# Side-chain replacements in a minibinder for L-threonylcarbamoyladenylate synthase

An arginine on a helix marked the binding site on L-threonylcarbamoyladenylate synthase from Saprospirales, its positive charge lying beside a patch of leucines. The binder was a 65-residue helical minibinder. All structures and effects described here came from comparing computed models, and none was measured.

Target sequence: MFLLRDDISEIVQLLKNGKIICYPTDTIWGIGCDPLYEPAVSRLNDIKGQSPENGYILLVSSIEMLKRYVPKLHPRLETLLGHHTRPLTMIYPESSGLPQWIKDKNGSVAIRVASDEFCKTLIEEFGSPIISTIAAKTGQAYPATFGGISSEILVAVDYVVKYRQDDKEPSEPSPIAKMDRYLELEFIRE

Starting binder: MSIPARIIKEMLEEIETEEDLRFLRFAIEIFMWDGVDPDDIRPELTPEEQEIYDEAVEEVREAMQ

Backbone model:
């Protein structure tokens, strides 16, 4: 139980203070920070060596929270997001209330609705999205478990979540799908 | 009827435009990622719906190759 290992309120305060955390998600372990605080994102870029090709992913806790940032969410996409079972990251062409430094060059933003209780609880208590990116330098292989995260990454972050460090079940990154301004849909990462 | 089958059937019942076909193909691909076998949905559809569905499934399989 994550509440016995980690103090969610303490992690929320770290995020509010622009700190970087390493944490488990509904997919692989990630590193992340407050997306709305530019200095934290800049520091995350330094840790990663360079930003990922598809940008950073924002985790939200629910479709209701997603709709705060994607108010024009297509009703059929909303239905699919409400009923599919595996994690899915969507790249949205338009968003509201998000700063330019977390968008790609076309103004698009990558968002996943987190399905695990740890991320949902953390995001709900934090009250806004949290960046999640692979817990490895850009271009290096993703770690399938906590044990696969390099010491370089673990030393560089401000807090390493204790929950699920002993979980040996390997995981994979989510698929990424993109919807363009013409409602063309394609998977970019399967 | 499973949830994926119900959603697919509702899309097929409302299909009118190329946009509707694009969402149908996307739904099929998302559910295949979830581990749903498209052949398990097919029996829940009418013969007319099966014809449209089969074409969409083939297009998704070709795109995934």
């Amino acid at each position: 139980m994550f509440l016995l290992r980690d103090d969610i309120s303490e992690i929320v305060q770290l995020l509010k203070n622009g700190k970087i955390i390493c944490y488990p998600t509904d997919t692989i372990w990630g590193i992340g920070c407050d997306p709305l605080y530019e200095p934290a994102v800049s520091r995350l870029n330094d840790i990663k060596g360079q930003s990922p090709e598809n940008g950073y992913i924002l985790l939200v806790s629910s479709i209701e929270m997603l709709k705060r940032y994607v108010p024009k969410l297509h009703p059929r996409l909303e239905t699919l997001l409400g009923h599919h079972t595996r994690p899915l990251t969507m790249i949205y062409p338009e968003s509201s209330g998000l700063p330019q430094w977390i968008k790609d060059k076309n103004g698009s933003v990558a968002i996943r609705v987190a399905s695990d209780e740890f991320c949902k609880t953390l995001i709900e208590e934090f009250g806004s999205p949290i960046i999640s990116t692979i817990a490895a330098k850009t271009g290096q292989a993703y770690p399938a478990t906590f044990g696969g995260i390099s010491s370089e990454i673990l030393v560089a972050v401000d807090y390493v979540v204790k929950y699920r460090q002993d979980d040996k079940e390997p995981s994979e990154p989510s698929p990424i799908a993109k919807m363009d301004r013409y409602l063309e849909l394609e998977f970019i990462r399967e | 009827m499973s949830i994926p089958a119900r959603i697919i059937k509702e899309m097929l019942e409302e299909i009118e435009t190329e946009e509707d076909l694009r969402f149908l193909r996307f739904a099929i691909e998302i559910f295949m990622w979830d581990g749903v076998d498209p052949d398990d949905i097919r029996p829940e559809l009418t013969p007319e719906e099966q014809e449209i569905y089969d074409e969409a499934v083939e297009e998704v399989r070709e795109a995934m190759q």

The binder's first two helices met the target helix carrying Arg76 and Leu80, and its second helix also reached the strand residues Leu185 and Phe187. Each mutant was compared with the parent sequence, the best design at that point.

## p.Asp34Gln

Binder Asp34, on helix 2, packed against target His84 and Thr85 and hydrogen-bonded to Thr85 and the backbone of Thr85 and Arg86. Predicted affinity decreased sharply with glutamine. It bonded to His84 and touched Arg86, but the original hydrogen bonds vanished, as did one from binder Trp33. The short carboxylate probably fitted this loop as a longer amide could not.

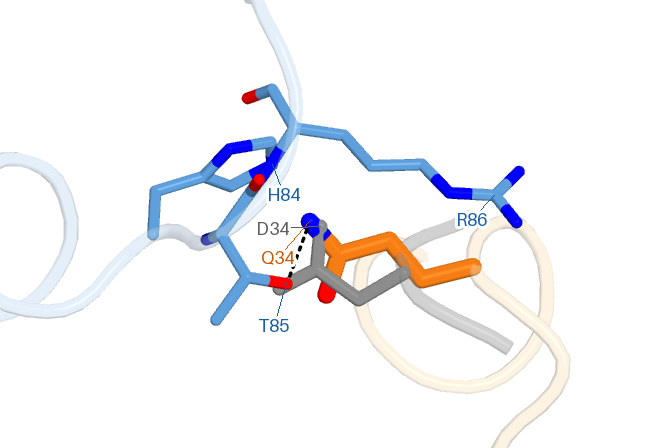
Close-up of p.Asp34Gln with target His84, Thr85 and Arg86, showing the old side chain in gray, the new one in orange and target residues in blue. In every panel, a dashed line is a polar contact in that particular model; only those that persist from model to model count as bonds in the text.

## p.Phe31Asn

Binder Phe31, on helix 2, rested on target Leu80. Computed binding was essentially unchanged. Asparagine found no lasting partner, and binder Phe26 and Ile30 left Leu80. New contacts from binder Met1 and Ile3 may have compensated. The parent sequence was kept.

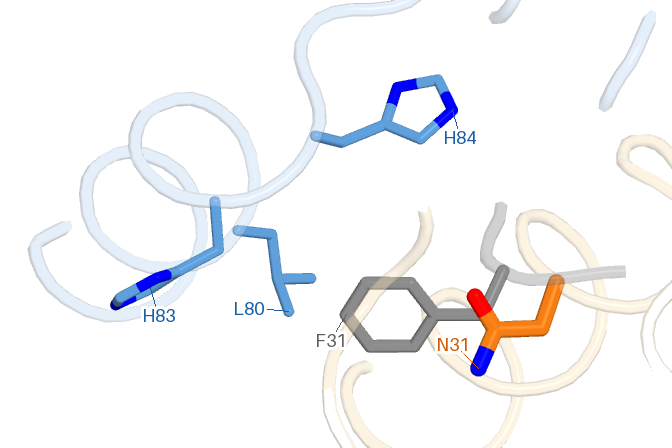
The p.Phe31Asn replacement near target Leu80, His83 and His84.

## p.Asp20Pro

Early in helix 2, binder Asp20 packed against target Arg76 and formed a salt bridge with it. The modelled interface deteriorated. Proline still touched the arginine, so the missing charge pair was the likely cost.

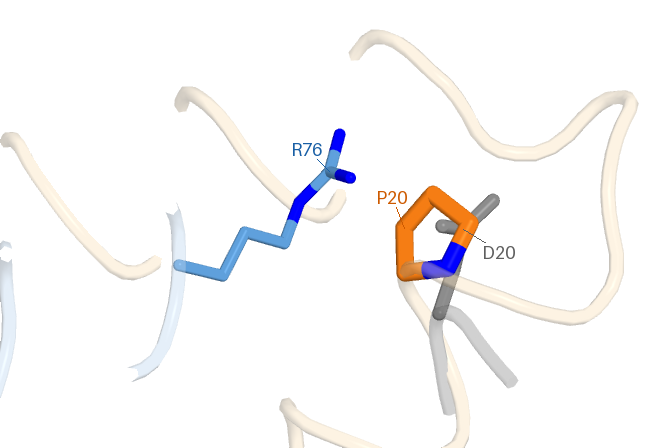
The p.Asp20Pro replacement beside target Arg76.

## p.Phe26Leu

Binder Phe26, in the middle of helix 2, contacted target Leu80, Met90, Ala177, Leu185 and Phe187. Leucine brought a predicted loss. It reached only Leu80 and Leu185, suggesting that a smaller side chain underfilled this hydrophobic pocket.

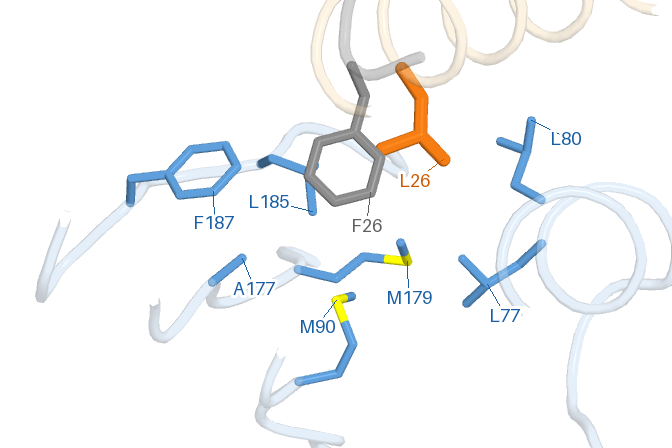
The p.Phe26Leu replacement among target Leu80, Met90, Ala177, Leu185 and Phe187.

## p.Phe26Tyr

This replacement added a hydroxyl to the same pocket-filling ring. Computed binding went down. Tyrosine hydrogen-bonded to the backbone of target Leu183 and Leu185 and packed on Glu184 and Leu185, giving up the rest of the pocket. Satisfying the hydroxyl apparently cost more in packing than it returned.

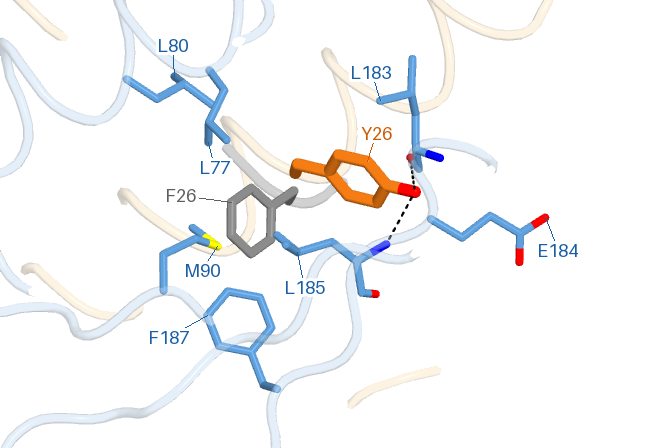
The p.Phe26Tyr replacement with target Leu183, Glu184 and Leu185.

## p.Glu19Lys

Binder Glu19, near the start of helix 2, hydrogen-bonded to target His74 and touched Leu183. Lysine was predicted to destabilize the complex. It kept the Leu183 contact but lost the hydrogen bond, and its positive charge may also have been unwelcome near target Arg76.

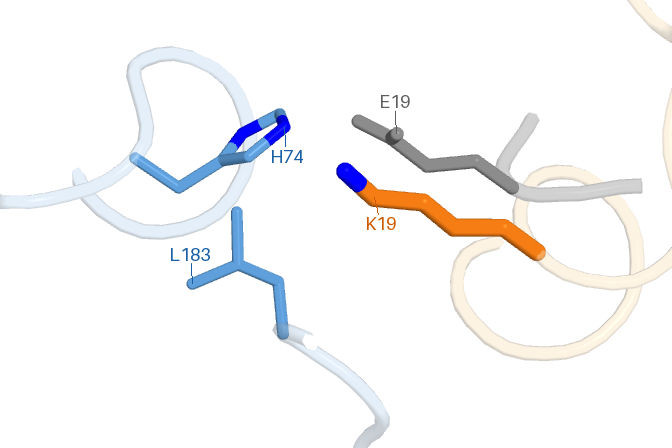
The p.Glu19Lys replacement next to target His74 and Leu183.

## p.Glu14Tyr

From helix 1, binder Glu14 made a second salt bridge to target Arg76. Predicted affinity decreased. Tyrosine only grazed the arginine, and a new contact between binder Phe26 and target Leu77 seemingly could not make up for the lost charge pair.

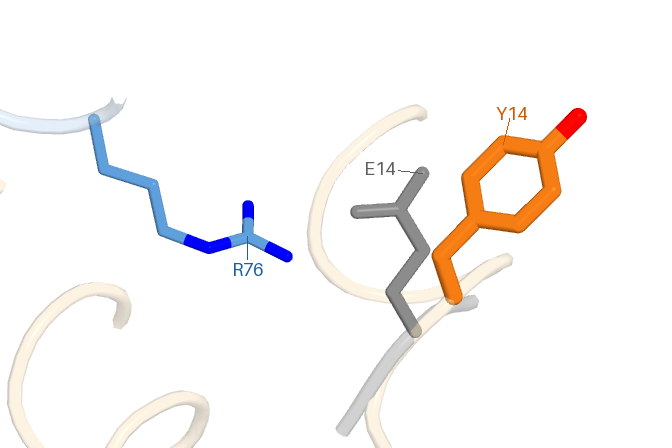
The p.Glu14Tyr replacement beside target Arg76.

## p.Ala27His

Binder Ala27, on helix 2, lay against target Leu80. Histidine produced a large predicted loss. It touched Arg76 and Leu80 and bonded to the Arg76 backbone, but binder Met11, Phe23 and Asp34 each lost an interaction. The ring probably crowded a tight meeting point between helices.

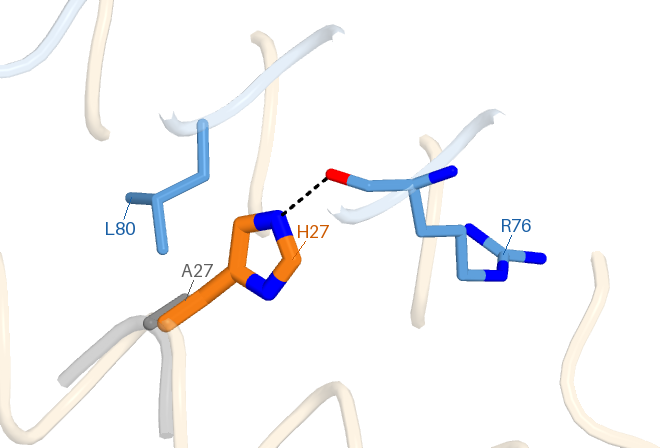
The p.Ala27His replacement against target Arg76 and Leu80.

## p.Asp34Met

Methionine replaced the binder aspartate that hydrogen-bonded to target Thr85 and Arg86. Computed binding fell steeply. No reliable pose emerged, so new contacts could not be assigned. As with glutamine, the likely problem was losing a compact acceptor for the loop's backbone amides.

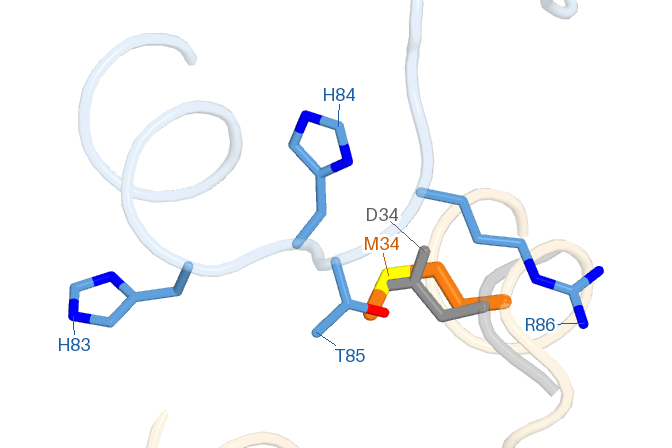
The p.Asp34Met mutant laid onto the parent pose, with target His84, Thr85 and Arg86.

## p.Phe26Arg

Arginine took the place of the binder ring that spanned the pocket from target Leu80 to Phe187. The modelled interface deteriorated severely. The binder's placement became uncertain, plausibly because burying a charge there was costly. All three replacements pointed to a need for a large, wholly nonpolar side chain.

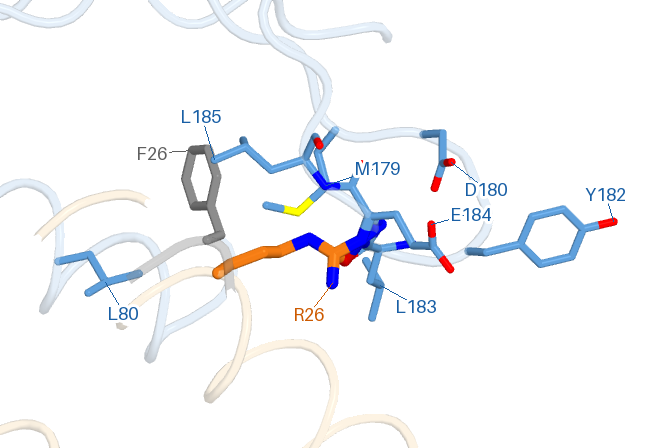
The p.Phe26Arg replacement near target Leu80, Met179 and Leu185.

## p.Glu29Lys

Binder Glu29, on helix 2, packed on target Phe187 and sat close to the like charge of Glu190. Predicted affinity held steady. Lysine kept the packing and formed a salt bridge with Glu190, but binder Phe26 lost target Met90 and binder Ile30 lost target Leu80, perhaps cancelling the benefit. The starting design remained the parent sequence.

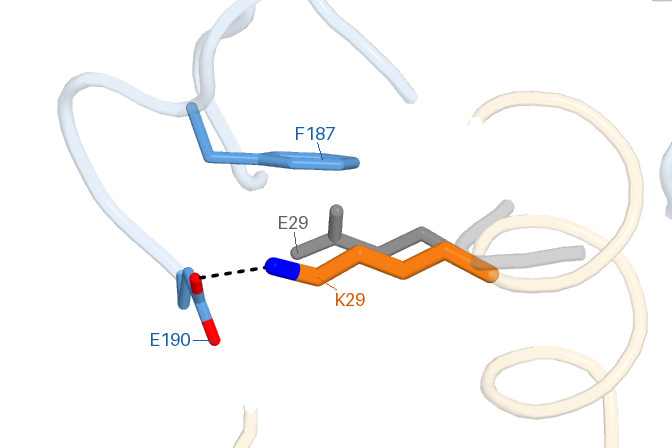
The p.Glu29Lys replacement with target Phe187 and Glu190.

## p.Met11Trp

Binder Met11, on helix 1, touched only target Leu80. Tryptophan brought a predicted gain. It covered Arg76, Thr79 and Leu80, and its broad indole probably buried more of the target helix. This mutant became the parent sequence.

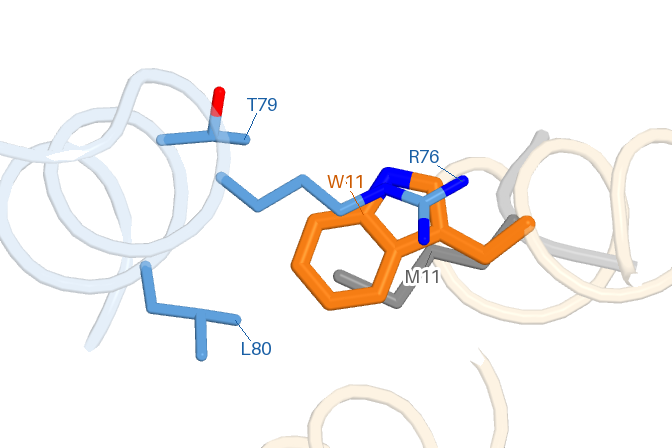
The p.Met11Trp replacement against target Arg76, Thr79 and Leu80.

## p.Trp11Glu

The newly installed binder tryptophan lay across target Arg76, Thr79 and Leu80. With glutamate, computed binding dropped markedly. A salt bridge to Arg76 formed, but the packing disappeared. Nonpolar coverage seemed to matter more here than a third acid for that arginine, and Trp11 stayed.

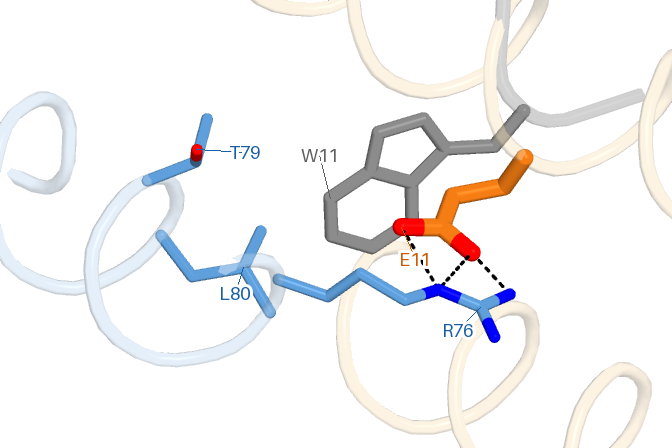
The p.Trp11Glu replacement with target Arg76, Thr79 and Leu80.

## p.Trp33Arg

Late in helix 2, binder Trp33 packed on target Phe187 and Glu190 and made a backbone hydrogen bond to Arg86. Arginine was predicted to stabilize the complex. It kept the Arg86 bond and Phe187 contact. Elsewhere, binder Arg22 gained a bond to the target Tyr182 backbone, while binder Ile30 left target Leu88. These contacts did not clearly explain the result. The replacement was carried forward alongside Trp11.

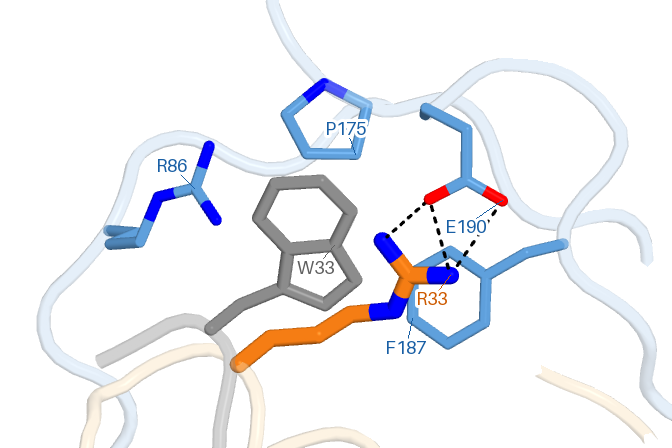
The p.Trp33Arg replacement among target Arg86, Pro175, Phe187 and Glu190.

## p.Phe23Trp

Binder Phe23, on helix 2, contacted target His74, Arg76, Leu77, Leu183 and Leu185 in the parent sequence. The modelled interface improved. Tryptophan gave up Leu183 but added Leu80 and Met179, likely filling the space between helix and strands more fully. That apparently outweighed lost hydrogen bonds from binder Glu19 and Arg22, and the replacement was kept.

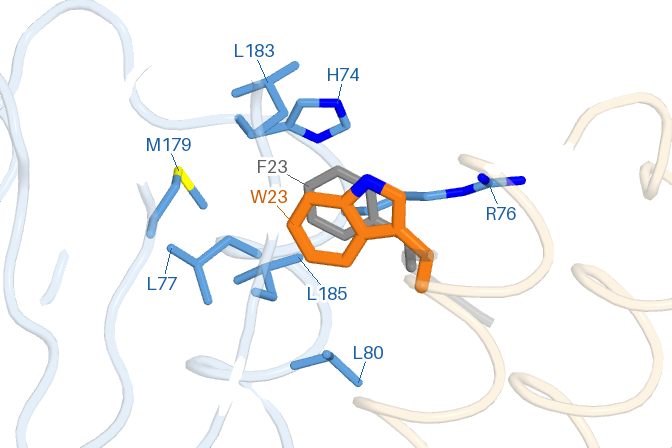
The p.Phe23Trp replacement among target His74, Arg76, Leu77, Leu80, Met179 and Leu185.

## The resulting design and what the target favored

The best design was p.Met11Trp + p.Phe23Trp + p.Trp33Arg. Its predicted affinity was far above that of the starting binder, and its interface was modelled with confidence.

Final binder: MSIPARIIKEWLEEIETEEDLRWLRFAIEIFMRDGVDPDDIRPELTPEEQEIYDEAVEEVREAMQ

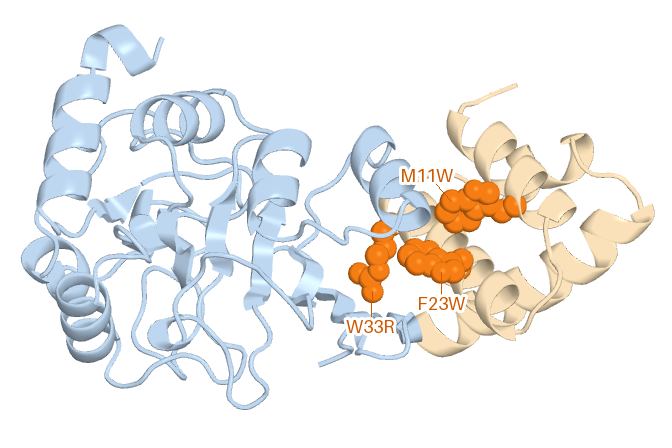
The whole final complex, with the target in pale blue, the binder in pale orange and the replaced side chains as orange spheres.

The predictions favored a nonpolar core around target Leu80, with tryptophan at binder positions 11 and 23, phenylalanine in the pocket at 26 and a small residue at 27. Around this core they favored acids at binder positions 14 and 20 for target Arg76, and aspartate at 34 for the Thr85–Arg86 loop. Glutamate was preferred to lysine at binder position 19, although its bond to target His74 was absent from the final model. Arginine was preferred to tryptophan at binder position 33, while 29 and 31 each tolerated the one replacement tried.

The changes to avoid, by these predictions, were shrinking the side chain or adding polarity at binder position 26, adding bulk at 27, removing the acids at 14 and 20, and replacing Asp34 with a longer neutral residue. New hydrogen bonds or salt bridges at binder positions 11 and 26 did not repay the nonpolar packing they displaced.